The target was type II citrate synthase from Gammaproteobacteria, possibly a single domain of it.

Target sequence: MAEIKREVRPVEVNYVCDACEKGMMTKSGEMDMQTGEIEHSCLICDHRQSFRWRSYPRIDYVGLDERI

Starting nanobody, numbered sequentially along the chain: QVQLVESGGGSVQAGGSLRLSCAASGSTSSVYAYGWFRQAPGKEREGVAALLDRGRSSYYANSVKGRFTVSLDNAKNTVYLQMNSLKPEDTALYYCAAIVETPGGYRHFEDTFYWGQGTQVTVSA

All structures and effects on binding described here were computed, not measured.

Step 1 made Phe109Leu in the binder's CDR3, and predicted affinity was essentially unchanged. Leucine rested against target Arg54 as phenylalanine had, which suggested that this contact did not require an aromatic ring. The starting design remained the parent.

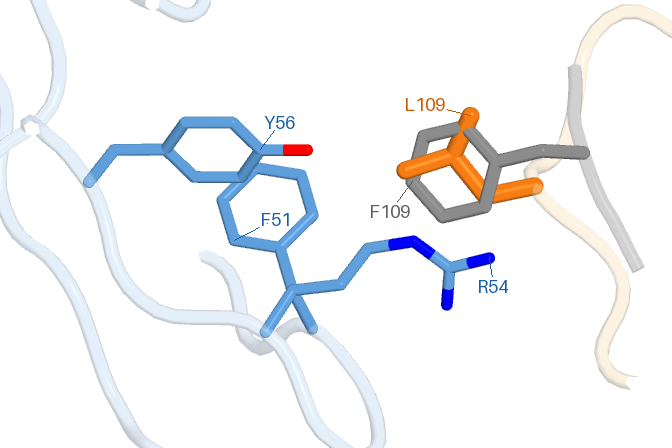
Phe109Leu near target Phe51, Arg54 and Tyr56, with the old binder laid onto the new pose, the old side chain gray, the new one orange and target residues blue. Dashes in these pictures mark polar contacts in a single prediction; the text goes by what most predictions agree on, which may be fewer bonds.

Step 2 combined Tyr32Trp + Ala50Met + Tyr59Gln and ranked lower than the parent. In CDR1, Trp32 traded tyrosine's hydrogen bond to target Arg54 for one to the backbone of target Trp53. In CDR2, Met50 reached target Trp53 as well as Met31, but Gln59 touched only Met31, where tyrosine had also covered target Lys27 and Ile38. Losing that broad ring contact was a plausible cost, although the three mutations were not separated.

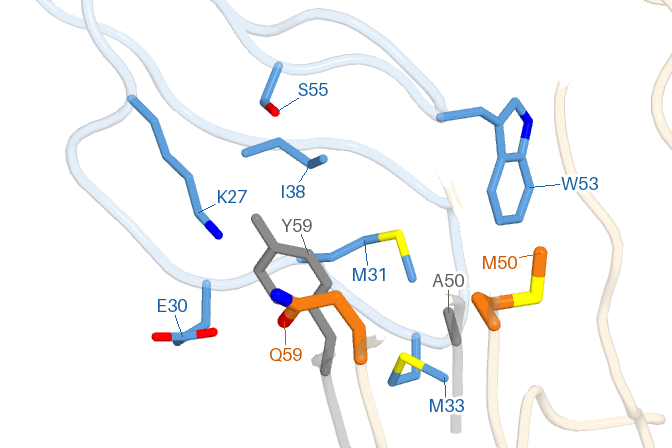
Tyr59Gln and Ala50Met with target Lys27, Met31, Ile38 and Trp53.

Step 3, Tyr32Phe + Asp53Glu + Phe109Tyr, ranked level with the parent. Phe32 stayed against target Trp53 and Arg54 but lacked the hydroxyl to bond with the latter. Glu53 in CDR2 formed a hydrogen bond to target Ser55, which aspartate had only grazed, and Tyr109 formed one to target Tyr56. This redistribution of polar contacts brought no net benefit and was not kept.

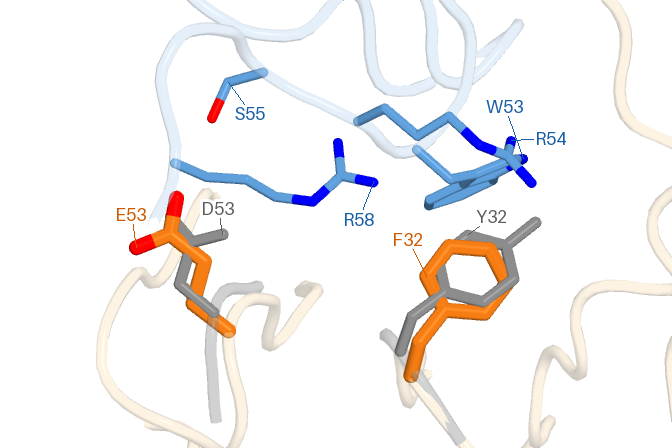
Tyr32Phe and Asp53Glu beside target Trp53, Arg54, Ser55 and Arg58.

In step 4, Asp111Glu left predicted affinity about where it was. The longer CDR3 acid moved its salt bridge from target Arg54 to target Arg52 and also lay against target Trp53. One arginine partner appeared to be about as useful as the other, and the parent kept its aspartate.

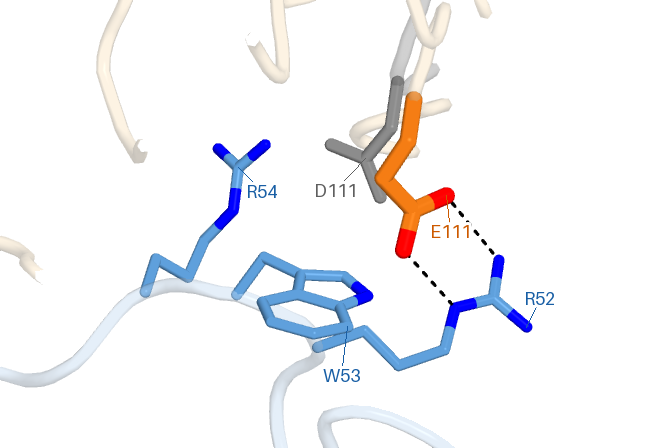
Asp111Glu with target Arg52, Trp53 and Arg54.

Step 5 introduced Leu52Asp, which was predicted to destabilize the complex. This CDR2 leucine had touched target Met31, Trp53 and Arg54, whereas aspartate retained only Trp53. A carboxylate is costly to remove from water and offers little nonpolar surface, so it was probably a poor match for the methionine and the indole ring.

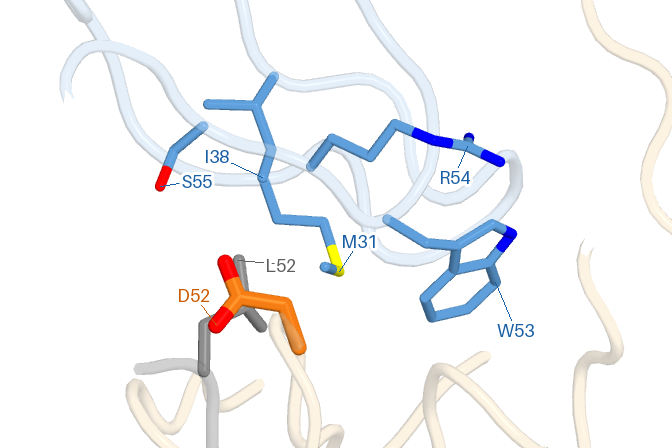
Leu52Asp among target Met31, Ile38, Trp53 and Arg54.

Step 6 introduced Tyr32Ile, which was predicted to stabilize the complex. Tyrosine had contacted target Trp53 and Arg54 and hydrogen-bonded to the arginine, while isoleucine simply packed against Arg54. The contacts did not explain the gain, though a compact, branched side chain may have fitted more easily here. This variant became the parent.

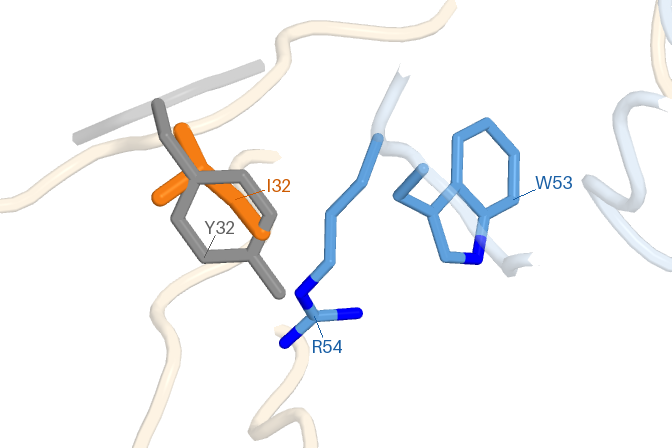
Tyr32Ile next to target Trp53 and Arg54.

With Ile32Met + Asp53Gln + Ile99Leu in step 7, predicted affinity was lower. Met32 still met target Arg54, Leu99 in CDR3 still met target Trp53, and Gln53 gained a hydrogen bond to target Ser55 and contact with target Arg58. Binder Ala33, however, lost touch with Trp53. The altered side-chain shapes may have loosened the fit around the tryptophan, but no single mutation could be blamed.

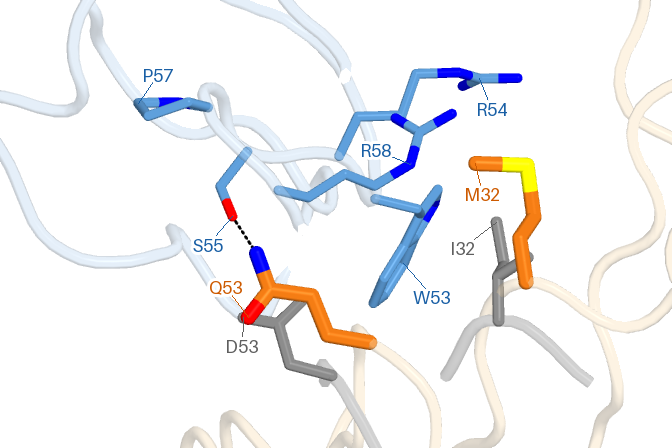
Asp53Gln and Ile32Met with target Trp53, Arg54, Ser55 and Arg58.

Step 8 repeated Leu52Asp, now on the Ile32 parent, and ranked far lower. Aspartate kept contact with target Arg54, lost target Met31 and Trp53, and sat close to the like charge of target Asp60. Binder Tyr59 also came away from target Lys27. Lost nonpolar packing was the likely cost in both backgrounds, with repulsion perhaps adding to it here.

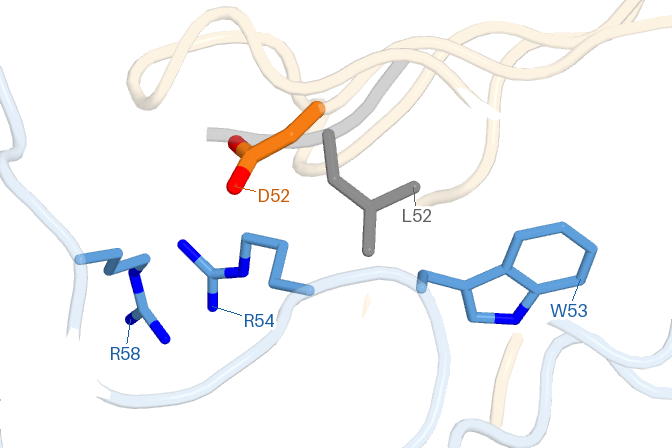
Leu52Asp near target Trp53, Arg54 and Arg58, with the old binder superimposed on the new pose.

Ile99Trp, in step 9, lowered predicted affinity. Isoleucine had leaned on target Trp53, and the new indole extended to target Arg52 as well, while binder Ala61 lost its contact with target Met33. The extra bulk may have shifted the binder enough to outweigh the added surface.

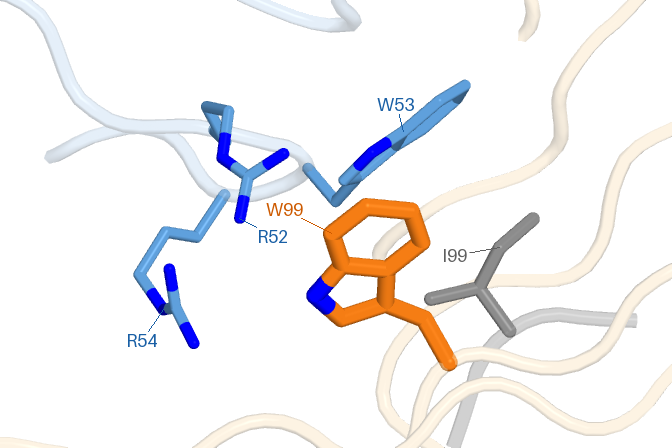
Ile99Trp beside target Arg52, Trp53 and Arg54.

Step 10, Ile32Gly + Leu52Asn + Ile99Glu, was predicted to destabilize the complex severely. The three original side chains had together covered target Met31, Trp53 and Arg54. The variant could not be placed reliably on the target, so its contacts were unknown. Removing so much nonpolar surface at once probably undermined the core of the interface.

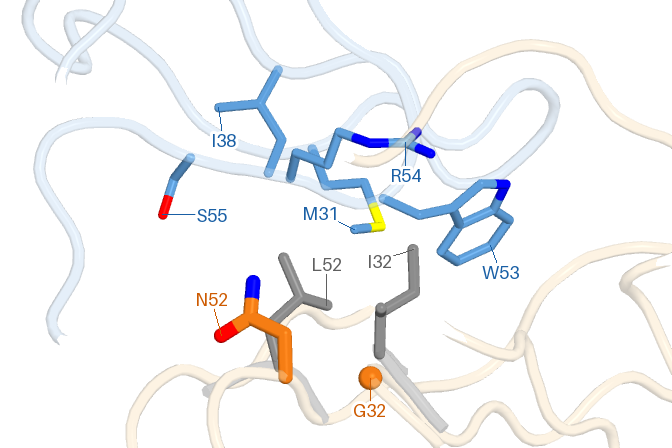
Leu52Asn and Ile32Gly laid onto the parent's pose, near target Met31, Ile38, Trp53 and Arg54.

Step 11 made Leu52Tyr + Asp53Gly + Asp111Trp and ranked lower. Tyr52 kept leucine's partners and added target Ile38, while Gly53 made no lasting contact. Trp111 lay against target Arg52 and Trp53 but gave up the salt bridge to target Arg54. Binder Ile32, Phe37 and Ala50 all changed partners too, so either the lost charge pair or the rearranged packing could have been responsible.

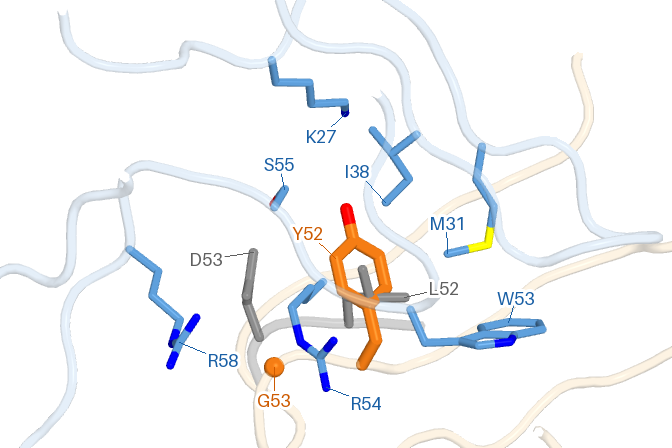
Leu52Tyr and Asp53Gly with target Met31, Ile38, Trp53, Arg54 and Ser55.

In step 12, Tyr59Phe made no appreciable difference to predicted affinity. Phenylalanine covered target Lys27, Met31 and Ile38 just as tyrosine had. The ring therefore seemed to be the useful part of this residue, with the hydroxyl contributing little. Tyrosine stayed in the parent.

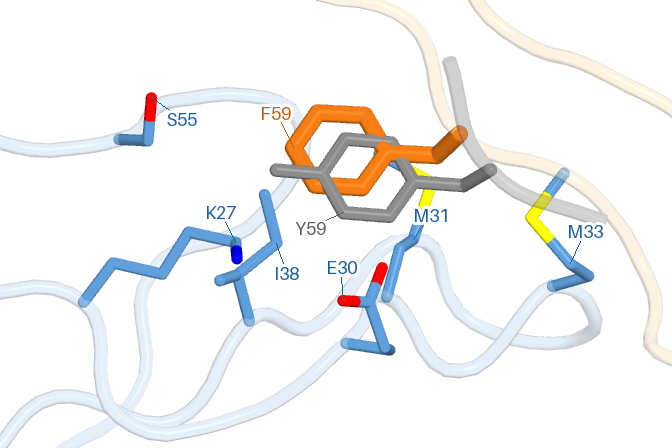
Tyr59Phe alongside target Lys27, Met31, Met33 and Ile38.

Step 13 made Leu52Tyr alone, and predicted affinity was much lower. Tyrosine gained a hydrogen bond to target Lys27 and contact with target Ile38, but both it and binder Ile32 lost target Arg54. As in step 11, binder Phe37 and Ala50 left target Trp53 and Met31, respectively, for target Met33. The recurrence suggested that the ring was too large for leucine's place and pushed the surrounding interface out of register.

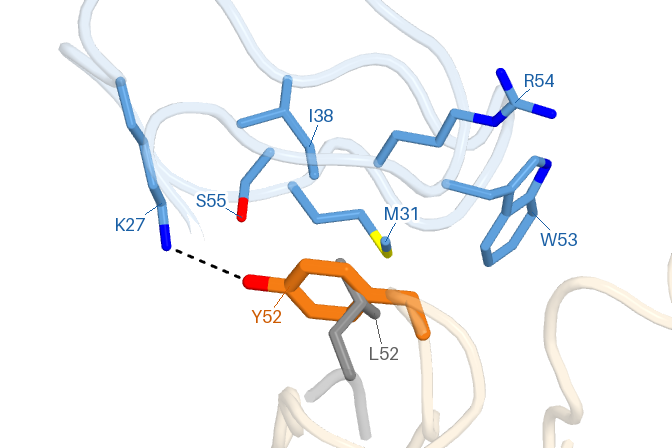
Leu52Tyr among target Lys27, Met31, Ile38, Trp53 and Arg54.

Step 14 made Asp53Val + Ile99Ala + Phe113Met and ranked higher. Ala99 and Met113 in CDR3 both preserved contact with target Trp53, and binder Ile32 now reached it too, while Val53 had no consistent target partner. Binder Phe37, Leu52 and Ala61 lost their respective contacts with target Trp53, Met31 and Met33, and the binder's own Arg54 came near the like charges of target Arg54 and Arg58. Smaller or more flexible neighbours may have let the tryptophan settle well enough to offset those costs, but no mutation was tested alone. All three were carried forward with Ile32 in the new parent.

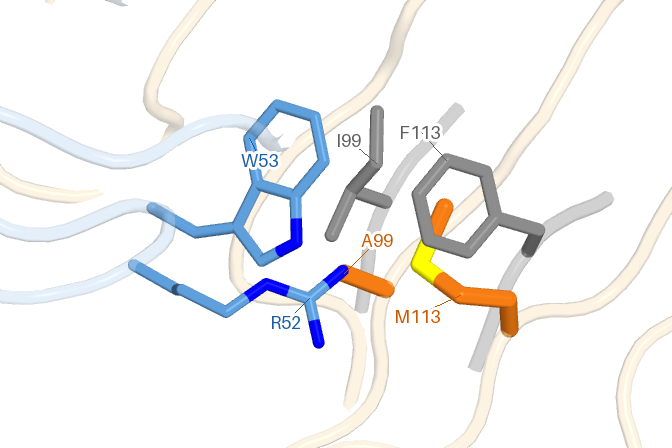
Phe113Met and Ile99Ala beside target Arg52 and Trp53.

Step 15, Ala50Val + Tyr59Pro + Phe109Tyr, was predicted to destabilize the complex. Val50 added contact with target Trp53 and Tyr109 with target Phe51. Pro59 retained target Met31 and Met33 but lost Lys27 and Ile38, and the backbone of binder Arg107 no longer bonded to target Tyr15. The loss of the ring at binder position 59 echoed step 2, although both steps also enlarged Ala50, leaving either change a possible cause.

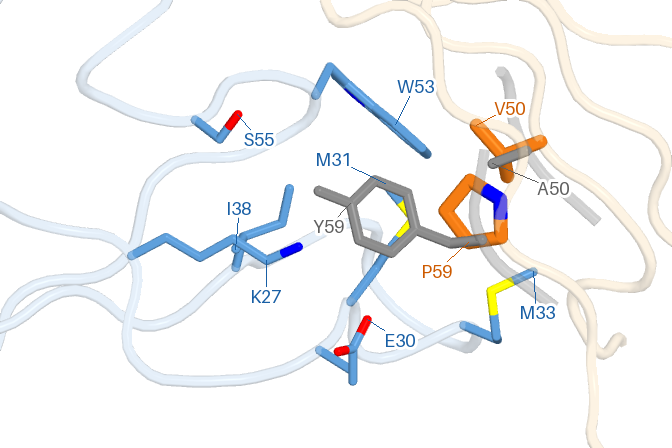
Tyr59Pro and Ala50Val with target Lys27, Met31, Met33, Ile38 and Trp53.

Glu101Asp, in step 16, ranked about the same as the parent and was not adopted. The shorter CDR3 acid kept the salt bridge to target Arg54 without glutamate's additional packing. Binder Arg54 also left the target arginines and paired with target Glu66. Charge seemed to matter more than length at position 101.

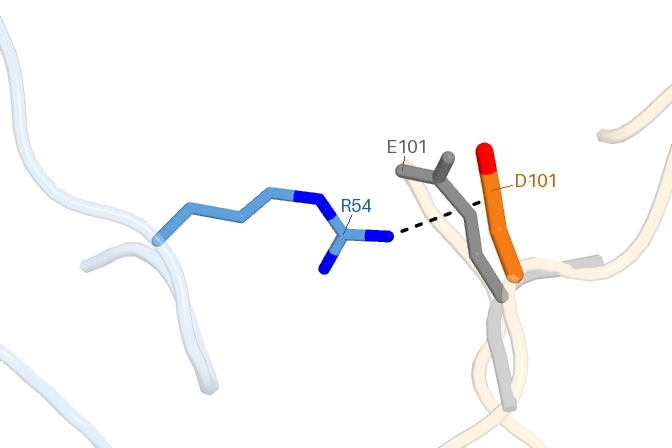
Glu101Asp next to target Arg54.

Step 17 repeated Asp111Glu on the current parent, and predicted affinity again held steady. Aspartate had touched target Trp53 and paired with target Arg54. Glutamate kept both partners and added a salt bridge to target Arg52, while binder Arg107 lost its backbone bond to target Tyr15. The changes may have cancelled, or the extra ion pair may have been worth little in competition with water. Aspartate was retained.

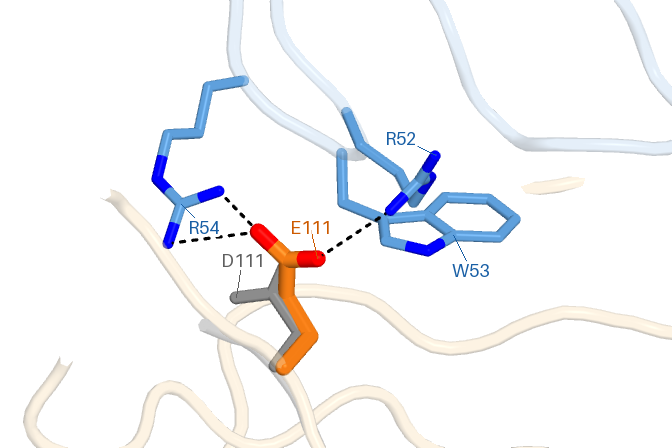
Asp111Glu near target Arg52, Trp53 and Arg54.

In step 18, Met113Tyr was predicted neither to stabilize nor to destabilize the complex. Tyrosine maintained methionine's contact with target Trp53 and added a hydrogen bond to it, and binder Phe109 reached target Tyr15. Methionine stayed, but the tolerance of a ring here argued against crediting step 14 simply to the removal of an aromatic residue at position 113.

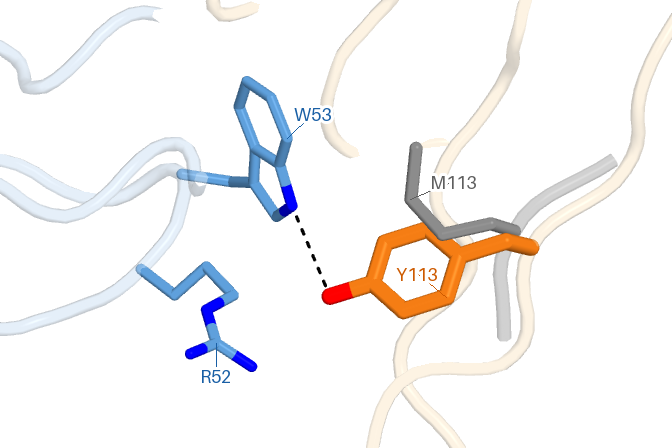
Met113Tyr with target Arg52 and Trp53.

Step 19 combined Arg107Gly + Asp111Glu + Met113Tyr and ranked on a par with the parent, which was kept. Glycine gave up the CDR3 arginine's salt bridge to target Glu21 and its backbone hydrogen bond to target Tyr15. Glu111 paired with target Arg52 and Arg54, and Tyr113 again bonded to target Trp53. Since those two mutations had each been neutral alone, the Arg107 contacts appeared dispensable, though compensation could not be excluded.

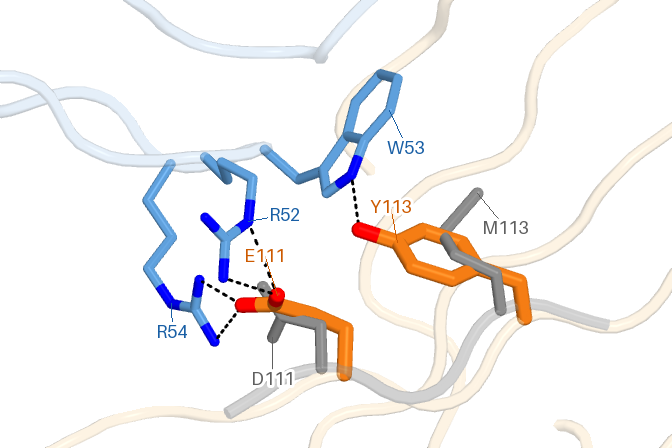
Asp111Glu and Met113Tyr beside target Arg52, Trp53 and Arg54.

The best design overall came from step 14 and carried Tyr32Ile + Asp53Val + Ile99Ala + Phe113Met. It ranked far higher than the starting nanobody, and its interface was predicted with moderate confidence.

Final sequence: QVQLVESGGGSVQAGGSLRLSCAASGSTSSVIAYGWFRQAPGKEREGVAALLVRGRSSYYANSVKGRFTVSLDNAKNTVYLQMNSLKPEDTALYYCAAAVETPGGYRHFEDTMYWGQGTQVTVSA

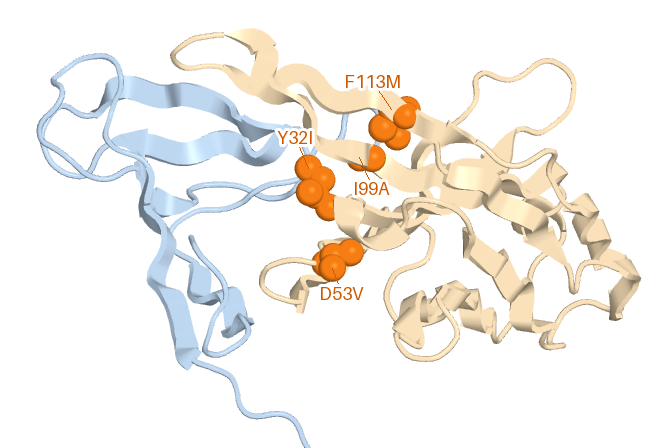
The whole final complex, with the target pale blue, the binder pale orange and the side chains that differ from the start as orange spheres.

The predictions favored a binder that surrounded target Trp53 and the neighbouring Arg54 with nonpolar side chains of modest size: Ile32, Ala33, Leu52, Ala99 and Met113. Isoleucine at position 32 was the only mutation shown to help alone, whereas Ala99 and Met113 helped as a group with Val53, and position 113 also accepted tyrosine. Leucine at 52 was preferred over both a small acid and a large ring. On the adjoining target patch of Lys27, Met31, Met33 and Ile38, the favored arrangement was an aromatic residue at binder position 59, tyrosine or phenylalanine, together with alanine at 50. Acids at binder positions 101 and 111 complemented target Arg54 or Arg52, with aspartate and glutamate serving about equally, while positions 107 and 109 appeared more permissive.

The predictions disfavored aspartate or tyrosine at binder position 52, tryptophan at 99, stripping the nonpolar side chains from 32, 52 and 99 together, and combinations that removed the ring at 59 while enlarging 50. Added hydrogen bonds and salt bridges repeatedly failed to raise predicted affinity, so the fit around target Trp53 and Arg54 appeared to matter more than extra polar contacts.